User: The target is the transcription elongation factor GreA/GreB C-terminal domain-containing protein from Devosia.

Target sequence: MITSARPLLSRRDHAILTGIATQGGLGSPAYFRQLLEKLQNALVLEVEAIEPELATLGSLVRYRVNGGRAREHLLCLSPQHTDRQQGLSIKSHRGLALLGMAEGQIFAAPASDPEHPEAVELEMVLFQPEADGALVRCDYDRLQRHGT

Starting minibinder: MSEEEIIEIAYEGAKKAFKIMRRKGISTMQFIIDTDEPIYAVTVNLNGPTLKVVIEKVSGEMEEDENGNMVFKSTVIDEKEFELTEEELNQ

This is the structural model for those sequences.
């Protein structure tokens, strides 16, 4: 099986996933294997290199599972307060798969039946924080200037 | 950076998020204020004329929610609802 594209992660998204990988003790073995594979294969992008078709944390994505119906969810850290459960956490197999995908790509994600992984296809990035500029640049500028 | 400053950044970001949400027809957004530790997640929901902003301090630790899903532990550090006028909603 040829995987022609590597996950592309913003520096921030890569750091968040690395933090998850180093915490340990929670989640399923399948999730951690999925996470480590993504980190091993990922390319880390500076903000200037992030194209709007890339699914980043905070992106609203339209995707399909196994060629099924279109689904729309917000990739998020904390789904608890998103309206009508629109948040899809990057702690889920589908959310982790989608993070770092570009439009048109298909990644496999573990499913409840481990012998039949799900094909997760990113159809469209409806909104990407980095591309809309104002939120990401404001946060980026303030954080870099104030540093810790 | 103080949490008061984080809260100020969050509400400024939420104002910009609202404009995007109206333009694109989006009812919920989450953006991140990236400090090394902790990370802050800002959730913005628009329901009718009500814009609700929830600011969470998110740890790297995980927990199982009441539905069995794995989530990050988080604490709400501030939240506010804004009742928008018809003029504000139509901008």

All structures and outcomes here are computed predictions, untested by experiment.

The first variant combines T28A, D34G, N45M and M70F. Binder strand residues T28 and N45 hydrogen-bond to the target's backbone at D83, N45 also at H81, and M70 touches target L26. Is it worth keeping for binding?

Reply: No, predicted binding declines sharply. The pose shifts and those hydrogen bonds vanish, probably because alanine and methionine side chains cannot supply them, although F70 still reaches target L26.

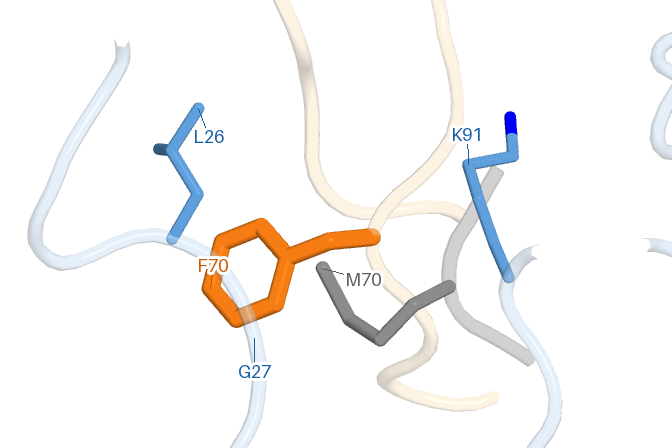
M70F near target L26, G27 and K91, with the old side chain gray, the new one orange and target residues blue. The close-ups each come from a single predicted structure, whose polar contacts are dashed; the discussion ignores those that don't recur across predictions.

User: Next come K52R, at a strand position without steady contact, and G60N, in a loop grazing target Q23. Which direction does affinity move?

Reply: Upward, in the prediction, making this the incumbent. N60 rests against target Q23, plausibly adding surface that glycine lacks, while R52 brushes target H81 and D83. Either could be responsible.

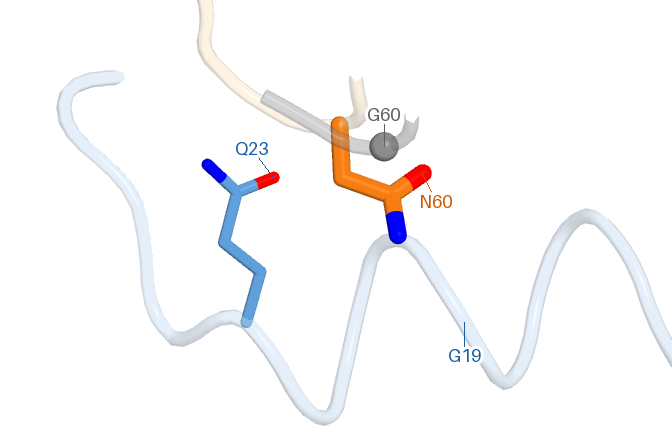
G60N beside target G19 and Q23.

User: Briefly: N47L plus N60Q, and binding? Binder N47 skims target D83 and R84, and N60 meets target Q23.

Reply: The pair is predicted to impair it. Q60 retains its partner, but L47 has no steady contact, perhaps because leucine suits that charged loop poorly.

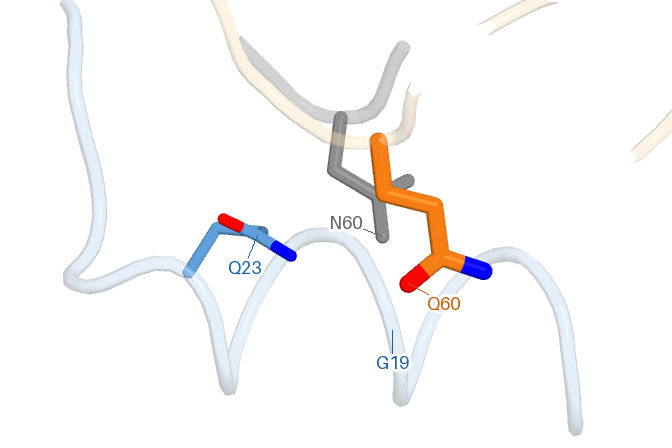
N60Q beside target G19 and Q23.

User: Categorise I9Y, A17D, I26V and F31G: enhancing, reducing or neutral? Binder helix residue I9 touches target C138 and loop residue I26 touches target F127; the others lack steady contacts.

Reply: Affinity-neutral as modelled, so the incumbent stays. Y9 hydrogen-bonds to target D139 and D17 to the backbone of target L135, while binder I33 loses target C138. Gains and losses may cancel.

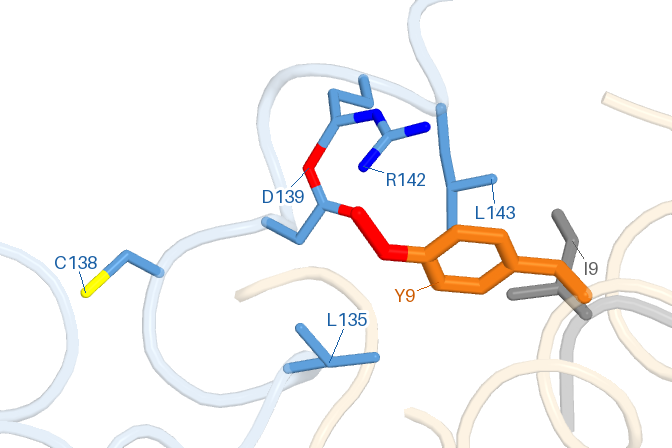
I9Y near target C138, D139 and R142.

User: Quick check on E8K, I32L, E56R and F72Q: gain, loss or wash? On the binder's strands, I32 contacts target R12, I16 and L57, E56 hydrogen-bonds to target S78 and H81, and F72 contacts target I20, L77 and K91. E8 has no steady partner.

Reply: A large predicted loss, with no reliable placement on the target. Reversing the charge at binder position 56 may break its hydrogen bonds, though the hydrophobic contacts change too.

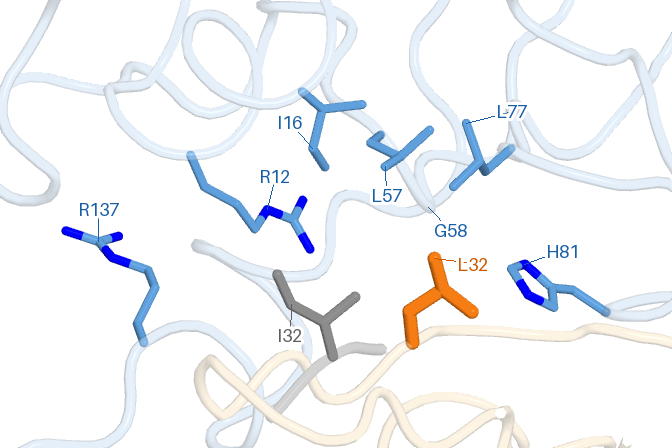
I32L near target R12, I16 and L57.

User: What happens to binding with I9E, F31V, I33L and E56V? Binder I9 and I33 touch target C138, and E56 bonds to target S78 and H81.

Reply: It likely falls steeply. E9 shifts to target R137, and V31 and L33 meet target V136. V56 still touches target H81 but cannot hydrogen-bond, again suggesting that glutamate matters here.

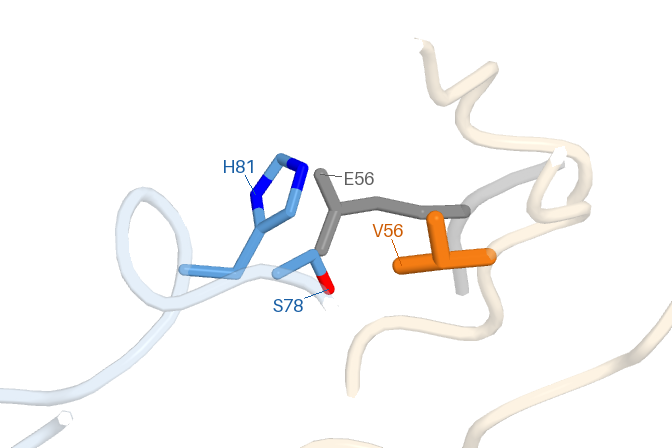
E56V beside target S78 and H81.

User: Would I26V, F31L, N60M and E61Q be worth keeping? Binder I26 contacts target F127, while N60 and, faintly, E61 contact target Q23.

Reply: Not especially; predicted binding barely changes. L31 gains target A134 and V136 and M60 adds target G19, but the shorter V26 loses target F127, possibly offsetting them.

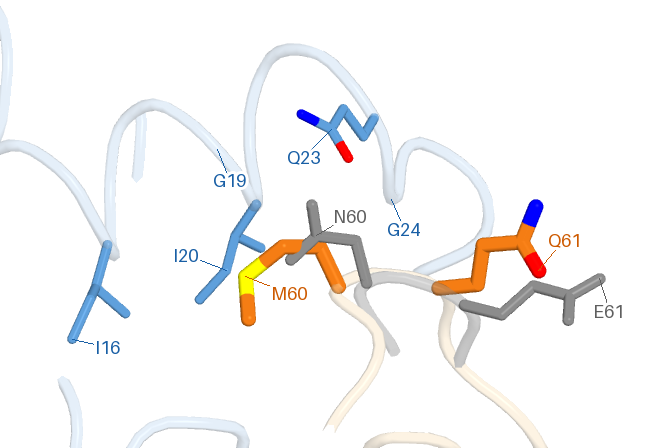
N60M and E61Q near target G19, Q23 and G24.

User: Where does affinity move with K16A and F31H, at binder helix and strand positions lacking steady contacts?

Reply: Essentially nowhere, by prediction. H31 reaches target V136 and A16 stays unengaged, so neither position seems to carry much load in this incumbent.

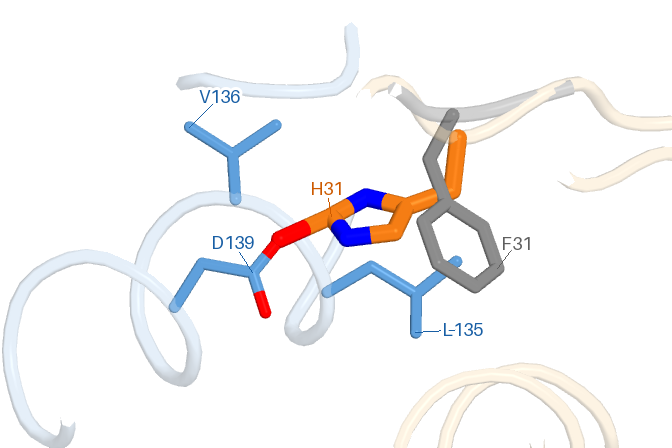
F31H near target L135, V136 and D139.

User: Briefly: I32V plus N45S, and binding? Binder I32 lies against target R12, I16 and L57, and N45 bonds to the target's H81 and D83 backbone.

Reply: They severely impair predicted binding, leaving no dependable pose. Serine may be too short to make asparagine's bonds, but the two effects cannot be separated here.

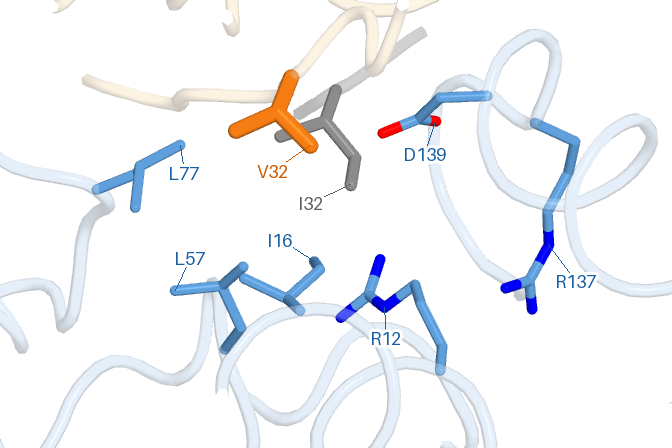
I32V near target I16, L57 and L77.

User: How would you categorise Q30N with D34L? On the binder's first strand, Q30 touches target C76 and hydrogen-bonds to the target's L77 and S78 backbone; D34 grazes target C138.

Reply: Strongly affinity-reducing in the prediction, with no trustworthy complex. Asparagine, one carbon shorter, may fall short of that backbone, though D34L could contribute.

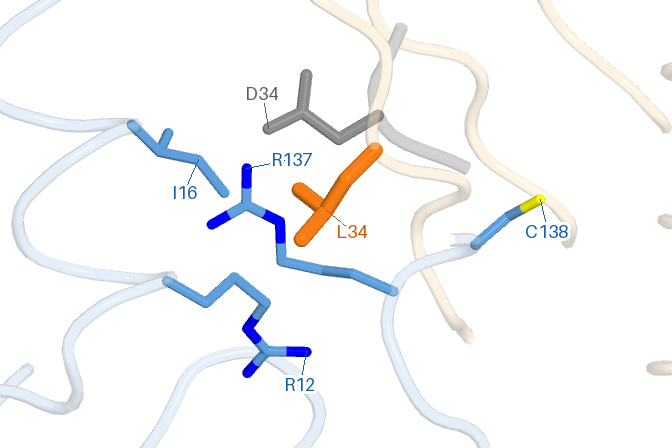
D34L laid onto the earlier pose, near target R12, I16, R137 and C138.

User: I32S with N45H replaces the binder residues facing target I16 and L57 and the target's H81 and D83 backbone. Gain, loss or wash?

Reply: A heavy predicted loss, without a convincing pose. Serine gives up hydrophobic surface, and histidine probably cannot reproduce the amide's bonding geometry.

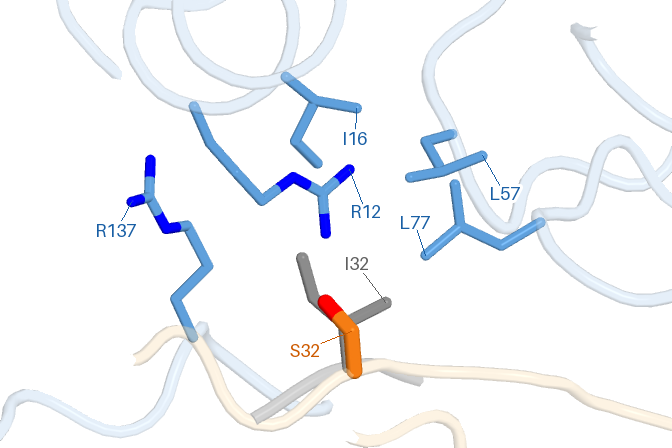
I32S laid onto the earlier pose, near target I16, L57 and L77.

User: What happens with I26T, R52D, E56K and F72Y? The old residues respectively meet target F127, skim target D83, bond to target S78 and H81, and contact target I20, L77 and K91.

Reply: Binding likely drops drastically, and no credible pose emerges. D52 could repel target D83, and K56 again removes the glutamate, but no single cause is isolated.

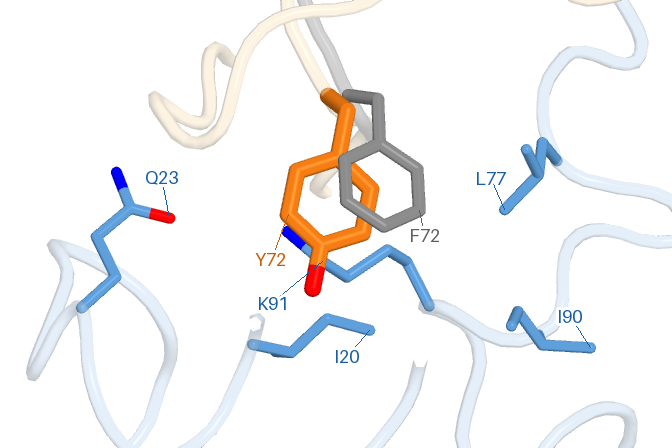
F72Y laid onto the earlier pose, near target I20, L77 and K91.

User: Are T28M, E61N, M70T and S74N worth adopting? Binder T28 now touches target T82 and hydrogen-bonds to target Q86; the others make only glancing contacts.

Reply: Not particularly; computed binding hardly changes. M28 lies against target L74, T82 and Q86, and N74 hydrogen-bonds to target S78, perhaps compensating for threonine's lost bond.

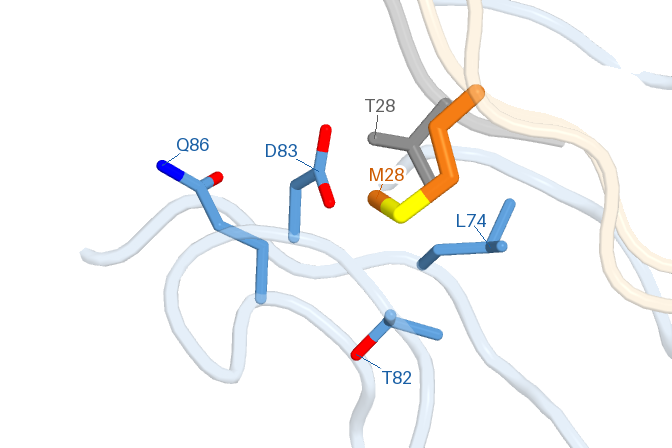
T28M among target L74, T82, D83 and Q86.

User: Which way does affinity go with I20S and T43R? Binder helix residue I20 contacts target F127 and A134, and strand residue T43 contacts target T82.

Reply: Far downward in the prediction, with no reliable docking. Serine may leave the hydrophobic patch uncovered, or the bulky arginine may crowd the target's loop.

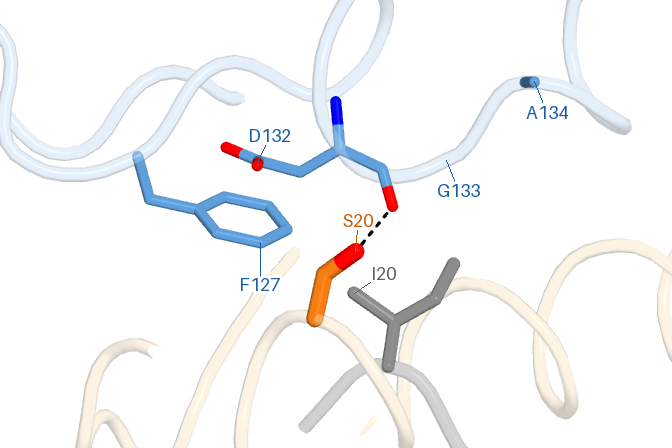
I20S near target F127 and A134.

User: Briefly: K16E plus I32V, and binding? Binder K16 has no steady partner, and I32 contacts target R12, I16 and L57.

Reply: They improve predicted binding, giving a new incumbent. E16 touches target V136 and forms a salt bridge and backbone hydrogen bond with target R137, plausibly through better charge matching. V32 makes only light contacts but is tolerated here, which casts more suspicion on the earlier N45S.

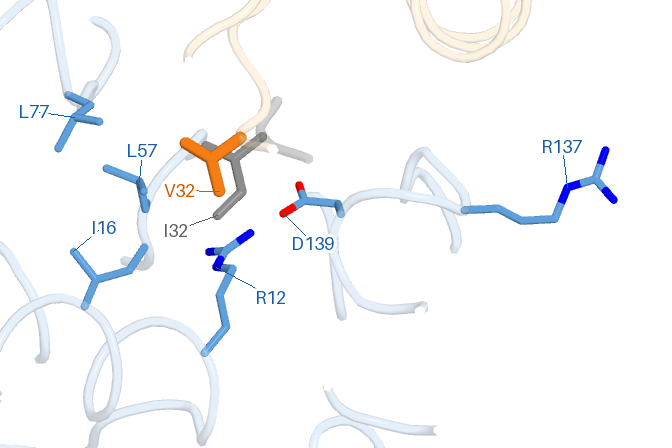
I32V near target I16, L57, L77 and D139.

User: Categorise I26L, D34N, P38A and F72P. Binder I26 touches target F127, D34 forms a salt bridge with target R142, P38 is unengaged, and F72 contacts target I20, L77 and K91.

Reply: Affinity-enhancing as modelled, so all four join the incumbent. L26 keeps target F127, while N34 gives up the salt bridge. P72 nestles against target P79, S89 and K91, and its backbone hydrogen-bonds to target Q80. Proline may reshape this strand favorably, though the credit cannot be divided.

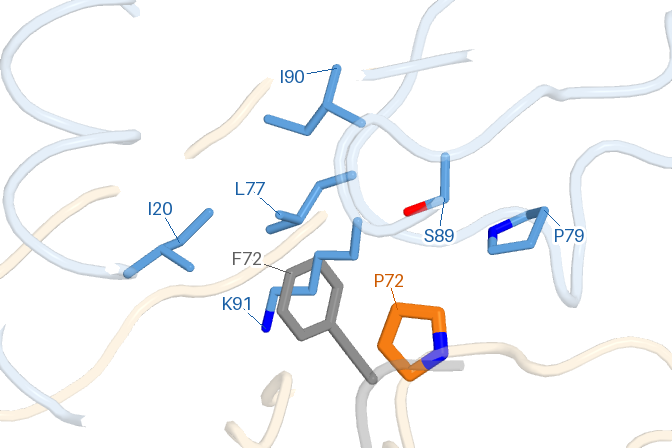
F72P near target P79, S89 and K91.

User: F31G with N45F: gain, loss or wash? Binder F31 now contacts target V136, C138 and D139, and N45 bonds to the target's H81, D83 and R84 backbone.

Reply: A predicted loss. G31 has no steady contact, and F45 leans on target H81, T82 and D83 without hydrogen bonds. Bulk seems a poor replacement for the amide, though losing F31 may also matter now.

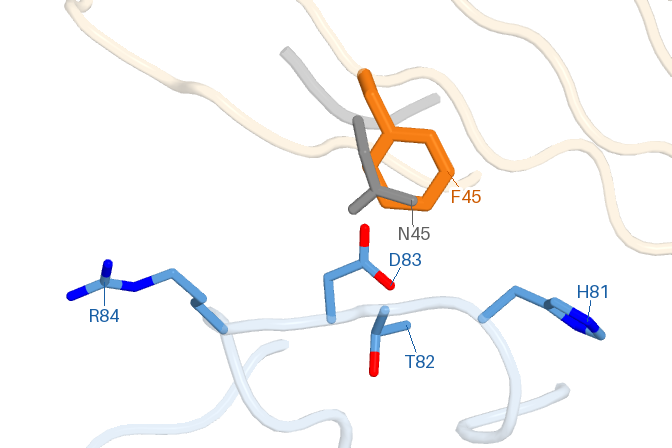
N45F beside target H81, T82, D83 and R84.

User: What happens to binding with E16F and S59E? Binder E16 pairs with target R137, and the backbone of loop residue S59 bonds to target K91.

Reply: It likely stays put, as does the incumbent. E59 keeps the backbone bond, and F16 covers target A134, L135 and V136. Hydrophobic contact apparently can stand in for the salt bridge.

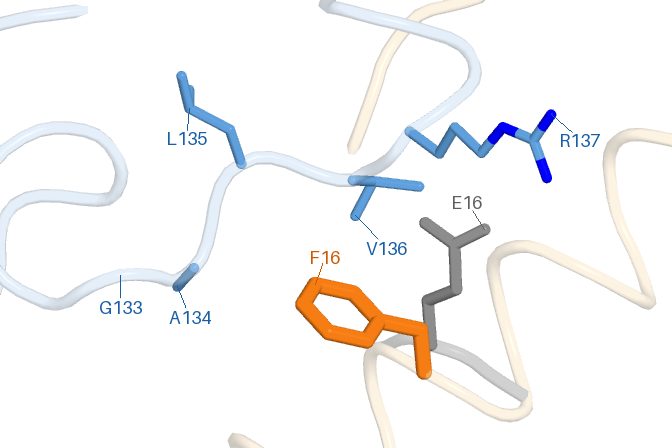
E16F near target A134, L135, V136 and R137.

User: Which design is best overall, and what does this target want?

Reply: The best carries K16E, I26L, I32V, D34N, P38A, K52R, G60N and F72P, and is predicted to bind far better than the start.

Final sequence: MSEEEIIEIAYEGAKEAFKIMRRKGLSTMQFVINTDEAIYAVTVNLNGPTLRVVIEKVSNEMEEDENGNMVPKSTVIDEKEFELTEEELNQ

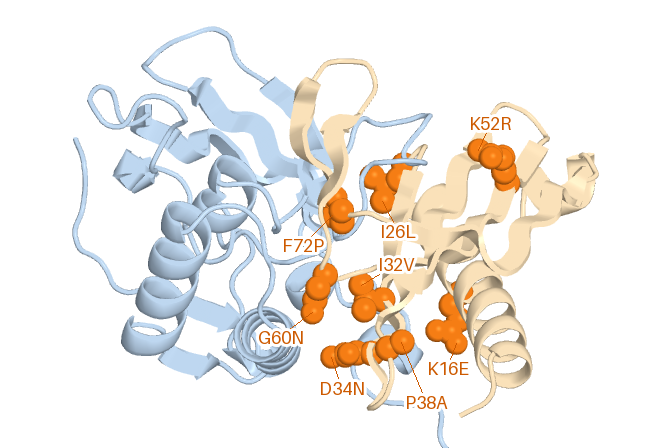
The final complex, with the target pale blue, the binder pale orange and changed side chains as orange spheres.

The predictions favor precise polar contacts along the target's L77 to Q85 stretch. Binder Q30 and N45 offer amides to its backbone, and E56 hydrogen-bonds to target S78. Every variant replacing one of these fares worse, though always alongside other substitutions.

They also favor hydrophobic side chains around this core: binder I20 against target A134 and L135, L26 against target F127, V32 against target I16 and L77, and P72 against target P79. At the edges, binder E16 pairs with target R137, R52 with target D83, and R23 and K24 with target D132, while N60 bonds to target Q23. Binder positions 16, 28, 31 and 60 tolerate some variation.

The predictions argue against replacing the polar anchors and, more tentatively, against serine at binder positions 20 or 32, arginine at 43, or an acid at 52.